Side-chain swaps in a nanobody against archease

The target is archease from an unclassified Desulfuromonas, possibly one domain of it: MAASDRQPGECDGSAVGGDRPPDRDGFRLLEHTADMGIEATAASREALFVQAARGLLAVLGGGPGPGAVEQVVPMELDCDDLEELLVWWLNEVLHLVQGRGRWPQAILLEKVEDGSLRGRIAVRGMTDQQDRPQREVKAVTYHQLCVRRTRQGWLARVYLDL

The starting binder is a nanobody, numbered sequentially along its chain: QVQLVESGGGLVQAGGSLRLSCAASGRIFSKLPIAWFRQAPGKEREFVAAVLPRGSTEYADSVKGRFTISRDNAKNTVFLQMNSLKPEDTAVYYCAASFNRAGVENEDGFAYWGQGTQVTVSS

Computed backbone of the complex, before any changes:
């Protein structure tokens, strides 16, 4: 393996070398210990945050099939930097699902800057038992958190406390 | 992860003043929108005021000019100064925290809540 010369809160491109081409929007789940990680890549910051949220939803599992949107939730976050913004964003998505019983059906991020995000989430309820999350996420953590520019766009890595 | 504790409630005559405090635990308090909501007996909880991390404020129309929300990040505390109190202000007052500053008047967006403090305004 490449020597573990990463510092806390830093990531490098070598961690992207899974079965997913780095030049496409997407995410993959990382299993390093008992906790789950999400690695997302995308051409833009907006798409990156959408992919990270989709990764979180994949970890949670469940969700209703497509259907009528019940509510559109406006999102405006304002914090210090892009890494903190990602954690805040994912914790808000987590709250929608686990705290309010709402499942994001569509995510539209209009603008993501270094410390601010504006957008909306179209949500619907989880009425059937099979729609409910299959896994509890305790927190979105700052452990080894990074968001950085790449040649193809953007990469983020974030770990969850299950 | 954020724990909120309200204090400063009590009984006051109409026209009087009270100052509520919301003490927070957690390393990210200074970065969060904080809001006050209130609930009168038999009524739904309603928005009172919010202060954003950088100090901008929002108020319900019913309290504009009488209530002032402020924050002291060194003390991890948000204050609600309530002047010219009316019997209609009688309620349990709750503080709440959220990462999301959109729609801070909507209680649904707040993940963290205090236990509440009673304010009673007598005529």
């Amino acid at each position: 393996m490449a020597a573990s010369d990463r510092q806390p809160g830093e990531c490098d491109g070598s961690a992207v070398g899974g079965d997913r081409p780095p030049d496409r929007d997407g995410f993959r789940l990382l299993e390093h210990t008992a906790d789950m990680g999400i690695e997302a890549t995308a051409a833009s910051r907006e798409a990156l945050f959408v992919q990270a949220a989709r990764g979180l939803l994949a970890v949670l599992g469940g969700g209703p099939g497509p259907g009528a949107v019940e509510q559109v939730v406006p999102m405006e976050l304002d914090c210090d930097d892009l890494e903190e913004l990602l954690v805040w964003w994912l914790n808000e998505v987590l709250h929608l699902v686990q705290g309010r019983g709402r499942w994001p059906q569509a995510i539209l991020l209009e603008k993501v800057e270094d410390g601010s995000l504006r957008g909306r989430i179209a949500v619907r309820g989880m009425t059937d038992q099979q729609d409910r999350p299959q896994r509890e996420v305790k927190a979105v953590t700052y452990h080894q958190l990074c968001v950085r520019r790449t040649r193809q766009g953007w990469l983020a890595r974030v770990y969850l406390d299950l | 992860q954020v724990q909120l504790v309200e204090s400063g409630g009590g009984l006051v005559q109409a026209g009087g003043s009270l100052r509520l405090s919301c003490a927070a635990s957690g390393r990210i308090f200074s970065k969060l929108p904080i809001a006050w909501f209130r609930q009168a007996p038999g009524k739904e909880r309603e928005f009172v005021a919010a202060v954003l991390p950088r100090g901008s404020t929002e108020y319900a129309d019913s309290v504009k000019g009488r209530f002032t929300i402020s924050r002291d990040n060194a003390k991890n505390t948000v204050f609600l100064q309530m002047n010219s109190l009316k019997p209609e202000d009688t309620a349990v007052y709750y503080c709440a925290a959220s990462f999301n500053r959109a729609g801070v008047e909507n209680e649904d967006g707040f993940a963290y809540w205090g236990q509440g403090t009673q304010v009673t305004v007598s005529s």

All structures and outcomes here are computed by a structural model and have not been checked by measurement.

Trial 1. Q: Is the binder predicted to bind the target better with F99W? A: No, worse. In the baseline, so far the starting design, F99 of CDR3 rests against the target's helical residues W88, N91 and E92, and its backbone hydrogen-bonds to E92. Tryptophan touches all three but loses the hydrogen bond, perhaps because its larger ring shifts the backbone. We keep F99.

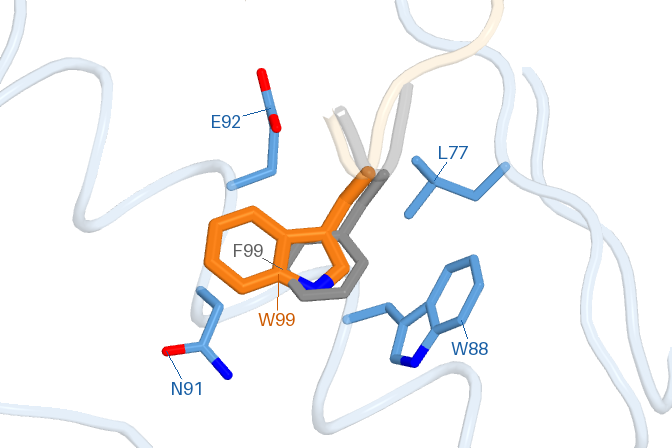
F99W beside target L77, W88, N91 and E92, with the old side chain gray, the new one orange and the target's residues blue. These views use one predicted model apiece and draw its polar contacts as dashes; only those that persist from model to model count as bonds in the text.

Trial 2. Q: Is predicted binding better after L32R, or not? A: Not better; essentially unchanged. The CDR1 leucine lies against target W88, which arginine only grazes. Binder K31 and R101 each lose a salt bridge, while binder I28 reaches W88 and binder D108 gains a backbone hydrogen bond to target H95. These changes may cancel, and L32 stays.

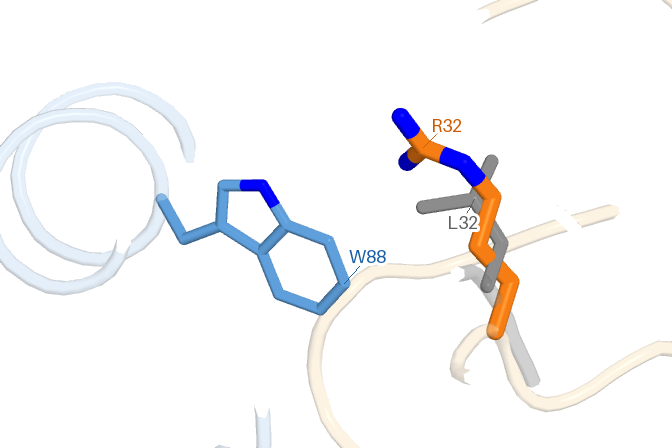
L32R next to target W88.

Trial 3. Q: Can you tell me whether D108N improves or worsens modelled binding? A: Neither; it looks neutral. D108, in CDR3, forms a salt bridge with target R100. Asparagine gives up the charge pair but still leans on R100, and its backbone hydrogen-bonds to target H95. The salt bridge seems dispensable, though the baseline keeps D108.

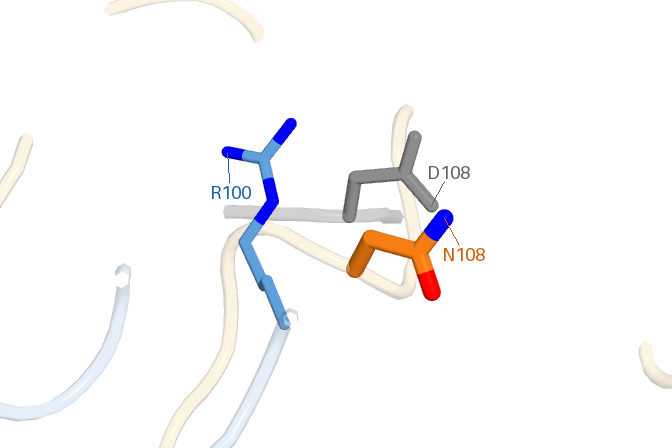
D108N with target R100.

Trial 4. Q: Is the interaction with the target likely to be reinforced by F99D? A: No, likely badly undermined. The model finds no reliable placement for the binder, so there are no new contacts to inspect. Presumably a small, charged side chain cannot replace the ring against target W88, and target E92 may repel it. The swap is dropped.

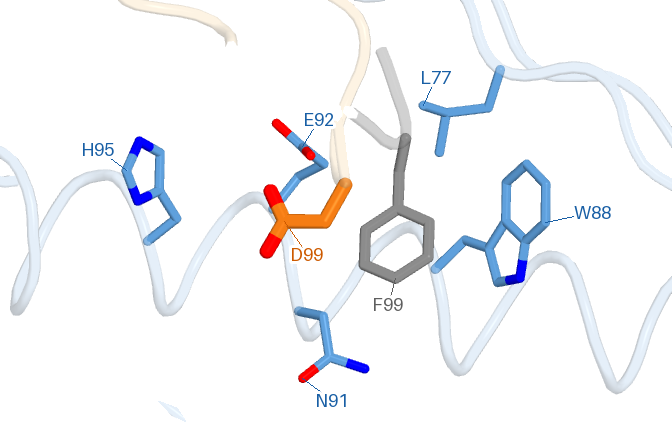
F99D overlaid on the baseline's pose, among target L77, W88, N91, E92 and H95.

Trial 5. Q: Is the binder expected to bind better with K31R? A: No, about the same. The CDR1 lysine forms salt bridges with target D80 and E84 and touches W88, and arginine does all of this too. One long, positive side chain apparently serves as well as the other. K31 remains in the baseline.

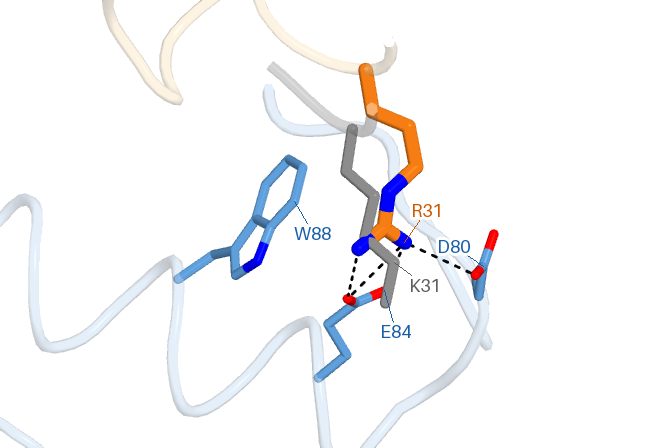
K31R near target D80, E84 and W88.

Trial 6. Q: Is computed binding better after N100S, or not? A: Not. It's far worse. N100, in CDR3, hydrogen-bonds to the backbone of target P74 and E76, along a strand, and nestles against M75, L77 and E92. With serine, the binder's position becomes uncertain. Its short hydroxyl probably cannot make both of the amide's bonds, so we keep N100.

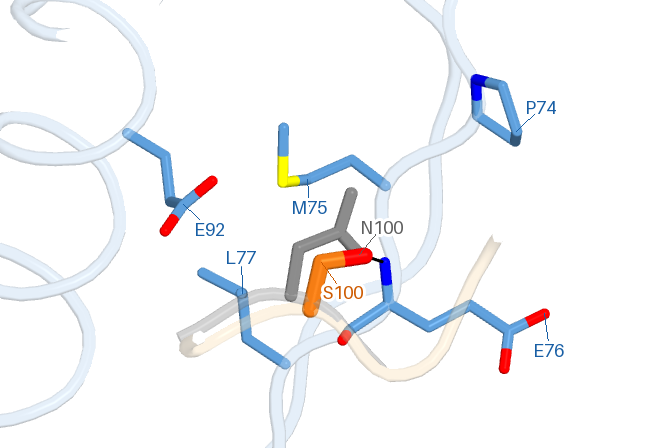
N100S with target P74, M75, E76, L77 and E92.

Trial 7. Q: Does N100K improve or worsen predicted binding? A: Worsens it greatly. Again no dependable complex emerges. Lysine might look like a partner for target E92, but a long, flexible amine is probably a poor substitute for a compact amide matched to the target's backbone. The baseline stands.

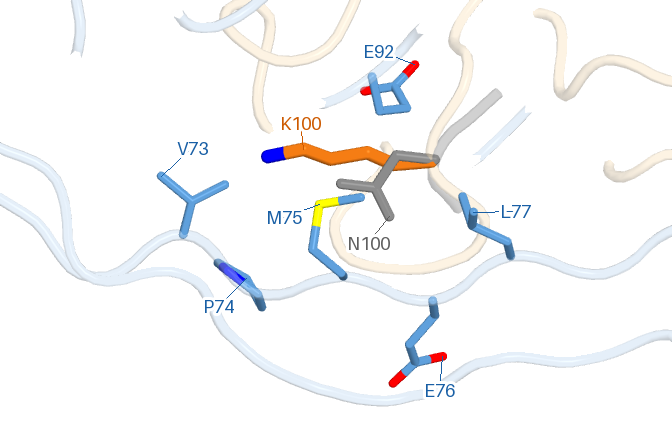
N100K superimposed on the baseline's pose, with target V73, P74, M75, E76, L77 and E92.

Trial 8. Q: Is the interaction likely to be reinforced by R101N? A: Yes, likely reinforced. The CDR3 arginine forms salt bridges with target E76 and D78, and its backbone pairs with that of E76. Asparagine keeps the backbone pairing and the packing against E76, and hydrogen-bonds to D78. Exposed salt bridges often earn little in water, so a shorter side chain with less motion to lose may suit this strand. Binder D108 also gains its bond to target H95, but that appeared in neutral trials too. R101N joins the baseline.

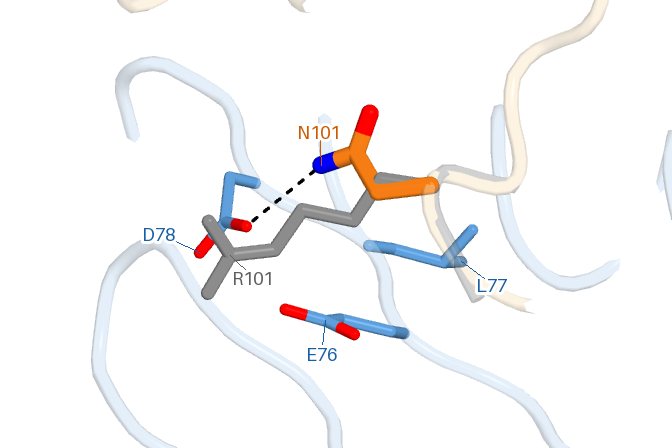
R101N alongside target E76, L77 and D78.

Trial 9. Q: Is the binder predicted to bind better with N100R? A: No, far worse. The baseline's asparagine still bonds to the backbone of target P74 and E76, whereas arginine leaves the model unsure where the binder sits. Arginine has plenty of hydrogen-bond donors, so this suggests that their reach and geometry are what count. N100 stays.

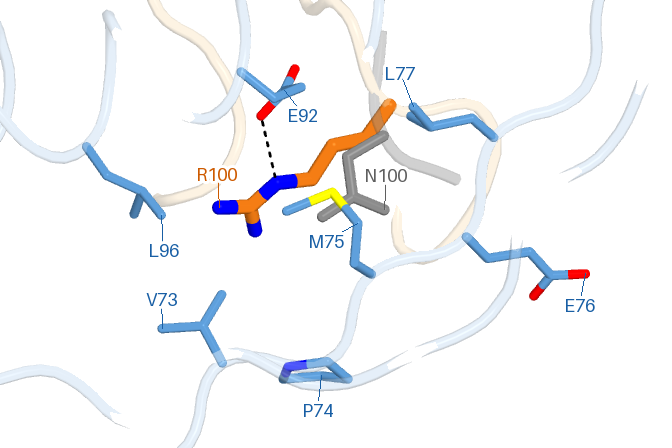
N100R amid target V73, P74, M75, E76, L77, E92 and L96.

Trial 10. Q: Is modelled binding better after K31N, or not? A: Better, yes. The salt bridges to target D80 and E84 give way to a hydrogen bond with D80, and contact with W88 survives. Binder S98 also picks up a hydrogen bond to target E92. As at binder position 101, a compact amide seems to suit an acidic patch better than a long, positive side chain. The baseline becomes K31N+R101N.

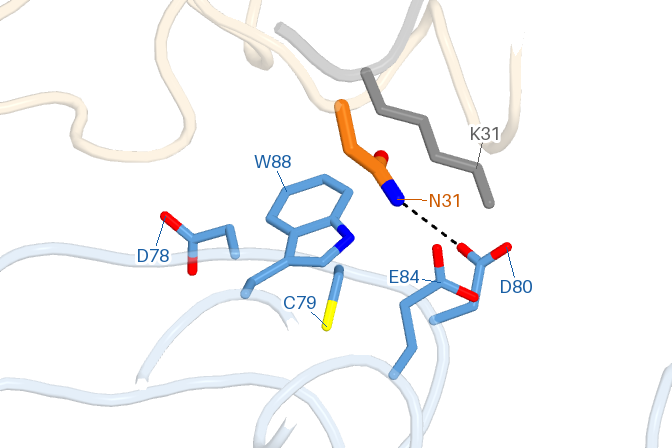
K31N with target D78, C79, D80, E84 and W88.

Trial 11. Q: Can you tell me whether I28Y improves or worsens computed binding? A: Worsens it. The CDR1 isoleucine sits against target D80 and W88. Tyrosine keeps W88 but leaves D80 for E84, which it touches and hydrogen-bonds to. The contacts do not clearly explain the decline, and a new hydrogen bond evidently guarantees nothing. We retain I28.

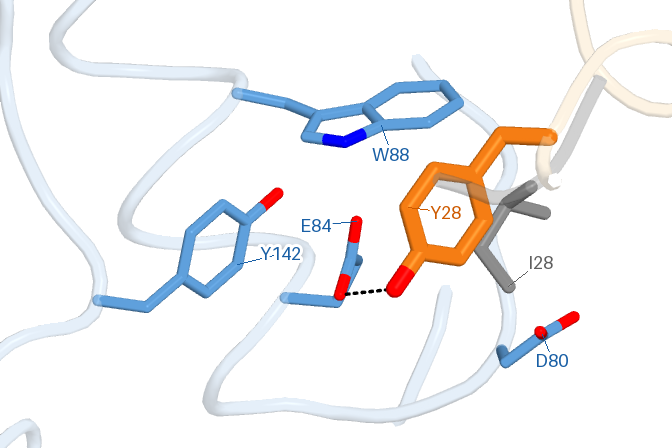
I28Y near target D80, E84, W88 and Y142.

Trial 12. Q: Is the interaction likely to be reinforced by F99M? A: No, likely severely undermined. Methionine preserves the contacts with target W88 and E92, including the backbone hydrogen bond, but no longer reaches N91. Binder S98 also loses its bond to E92. Being hydrophobic seems insufficient here, and the flat, rigid shape of phenylalanine probably matters. The baseline is unchanged.

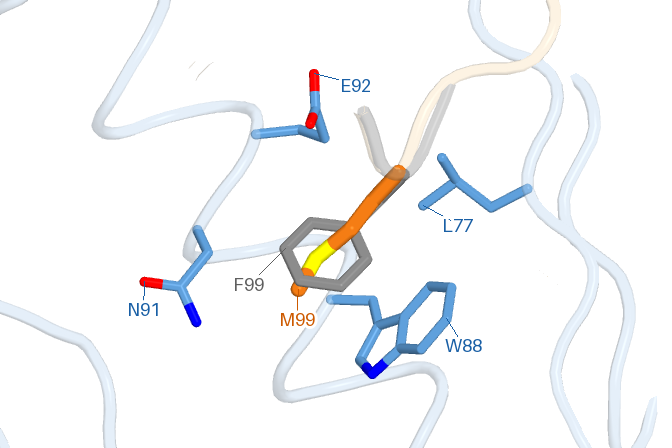
F99M against target L77, W88, N91 and E92.

Trial 13. Q: Is the binder expected to bind better with L32E? A: No, far worse. Where leucine rested on target W88, glutamate yields no trustworthy binding arrangement. Arginine was tolerated here on the starting design, so losing leucine is unlikely to be the whole cause. A negative charge facing a surface that carries target D80, E84 and E92 is more plausible. L32 stays.

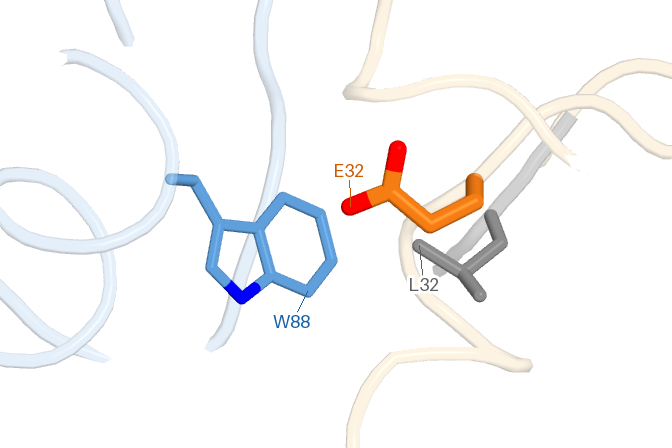
L32E placed on the baseline's pose, beside target W88.

Trial 14. Q: Is predicted binding better after P53S, or not? A: Better, yes, and by a wide margin. The CDR2 proline makes no lasting contact with the target. Serine settles against target D78 and hydrogen-bonds to its backbone. In CDR1, binder S30 now touches target C79 and hydrogen-bonds to both the backbone and side chain of D80, although binder S98 loses its bond to E92. Serine offers donors that proline lacks and frees the backbone, which may let both loops seat more closely. The baseline becomes K31N+P53S+R101N.

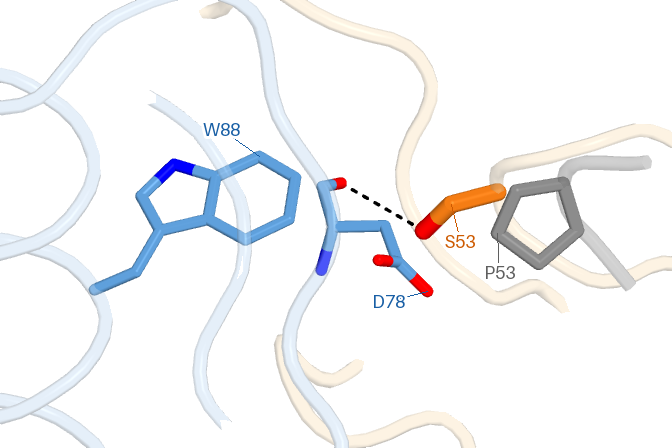
P53S with target D78 and W88.

Trial 15. Q: Does F99Q improve or worsen modelled binding? A: Worsens it sharply. Glutamine still touches target W88 and hydrogen-bonds to the backbone of E92, but the ring's packing against N91 and E92 is gone. Binder S30 also loses contacts with target C79, D80 and E84, suggesting that F99 helps position CDR1 as well. The swap is discarded.

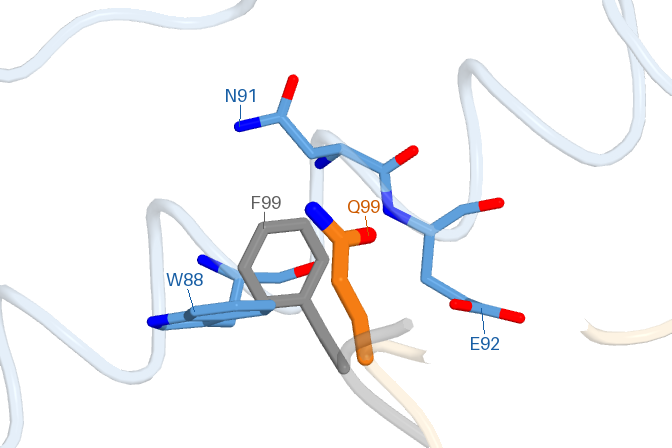
F99Q beside target W88, N91 and E92.

Trial 16. Q: Is the interaction likely to be reinforced by P33G? A: No, likely heavily undermined. This CDR1 proline only brushes target W88, and glycine makes no consistent contact. Despite a few gains elsewhere, binder F29 leaves target Y142, and binder S30 loses C79 and its bond to the backbone of D80. Proline probably holds the loop in a shape that flexible glycine cannot maintain. We keep P33.

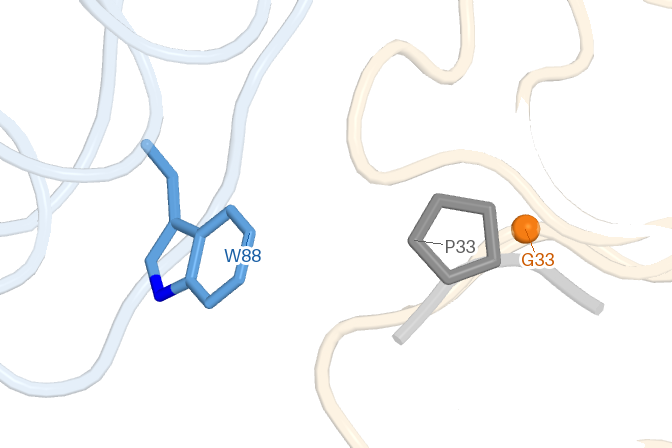
P33G next to target W88.

The best design overall is K31N+P53S+R101N, predicted to bind far better than the start, with a confidently modelled interface: QVQLVESGGGLVQAGGSLRLSCAASGRIFSNLPIAWFRQAPGKEREFVAAVLSRGSTEYADSVKGRFTISRDNAKNTVFLQMNSLKPEDTAVYYCAASFNNAGVENEDGFAYWGQGTQVTVSS

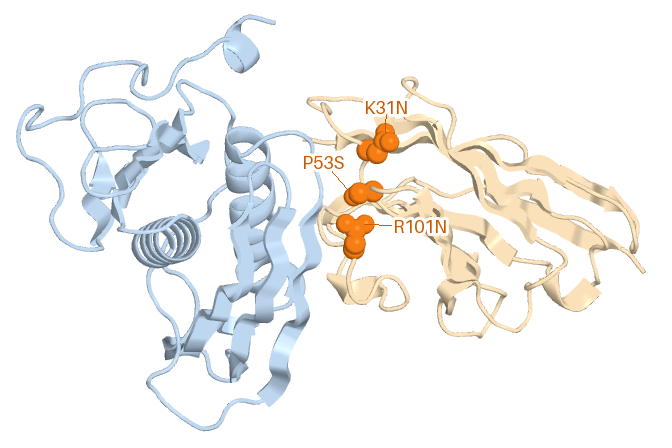
The whole final complex, with the target pale blue, the binder pale orange and the side chains that differ from the start as orange spheres.

So what does this target want from a binder? The predictions favor two anchors in CDR3: phenylalanine at 99, against target W88, N91 and E92, and asparagine at 100, bonded to the backbone of target P74 and E76. Every replacement tried at either position lowers predicted binding.

Along the target's acidic stretch of E76, D78 and D80, the predictions favor short, neutral hydrogen-bonders: binder N101, S53 and S30. They also favor N31, though it has no steady contact in the final model, so its benefit may be indirect. Positive charge still has a place, since binder R54 pairs with target D78 in that model.

In CDR1, the predictions favor keeping I28, L32 against target W88, and P33 as a probable brace for the loop. They argue against an acid at binder position 32 or 99, tyrosine at 28 and glycine at 33, and against assuming that every salt bridge is worth keeping.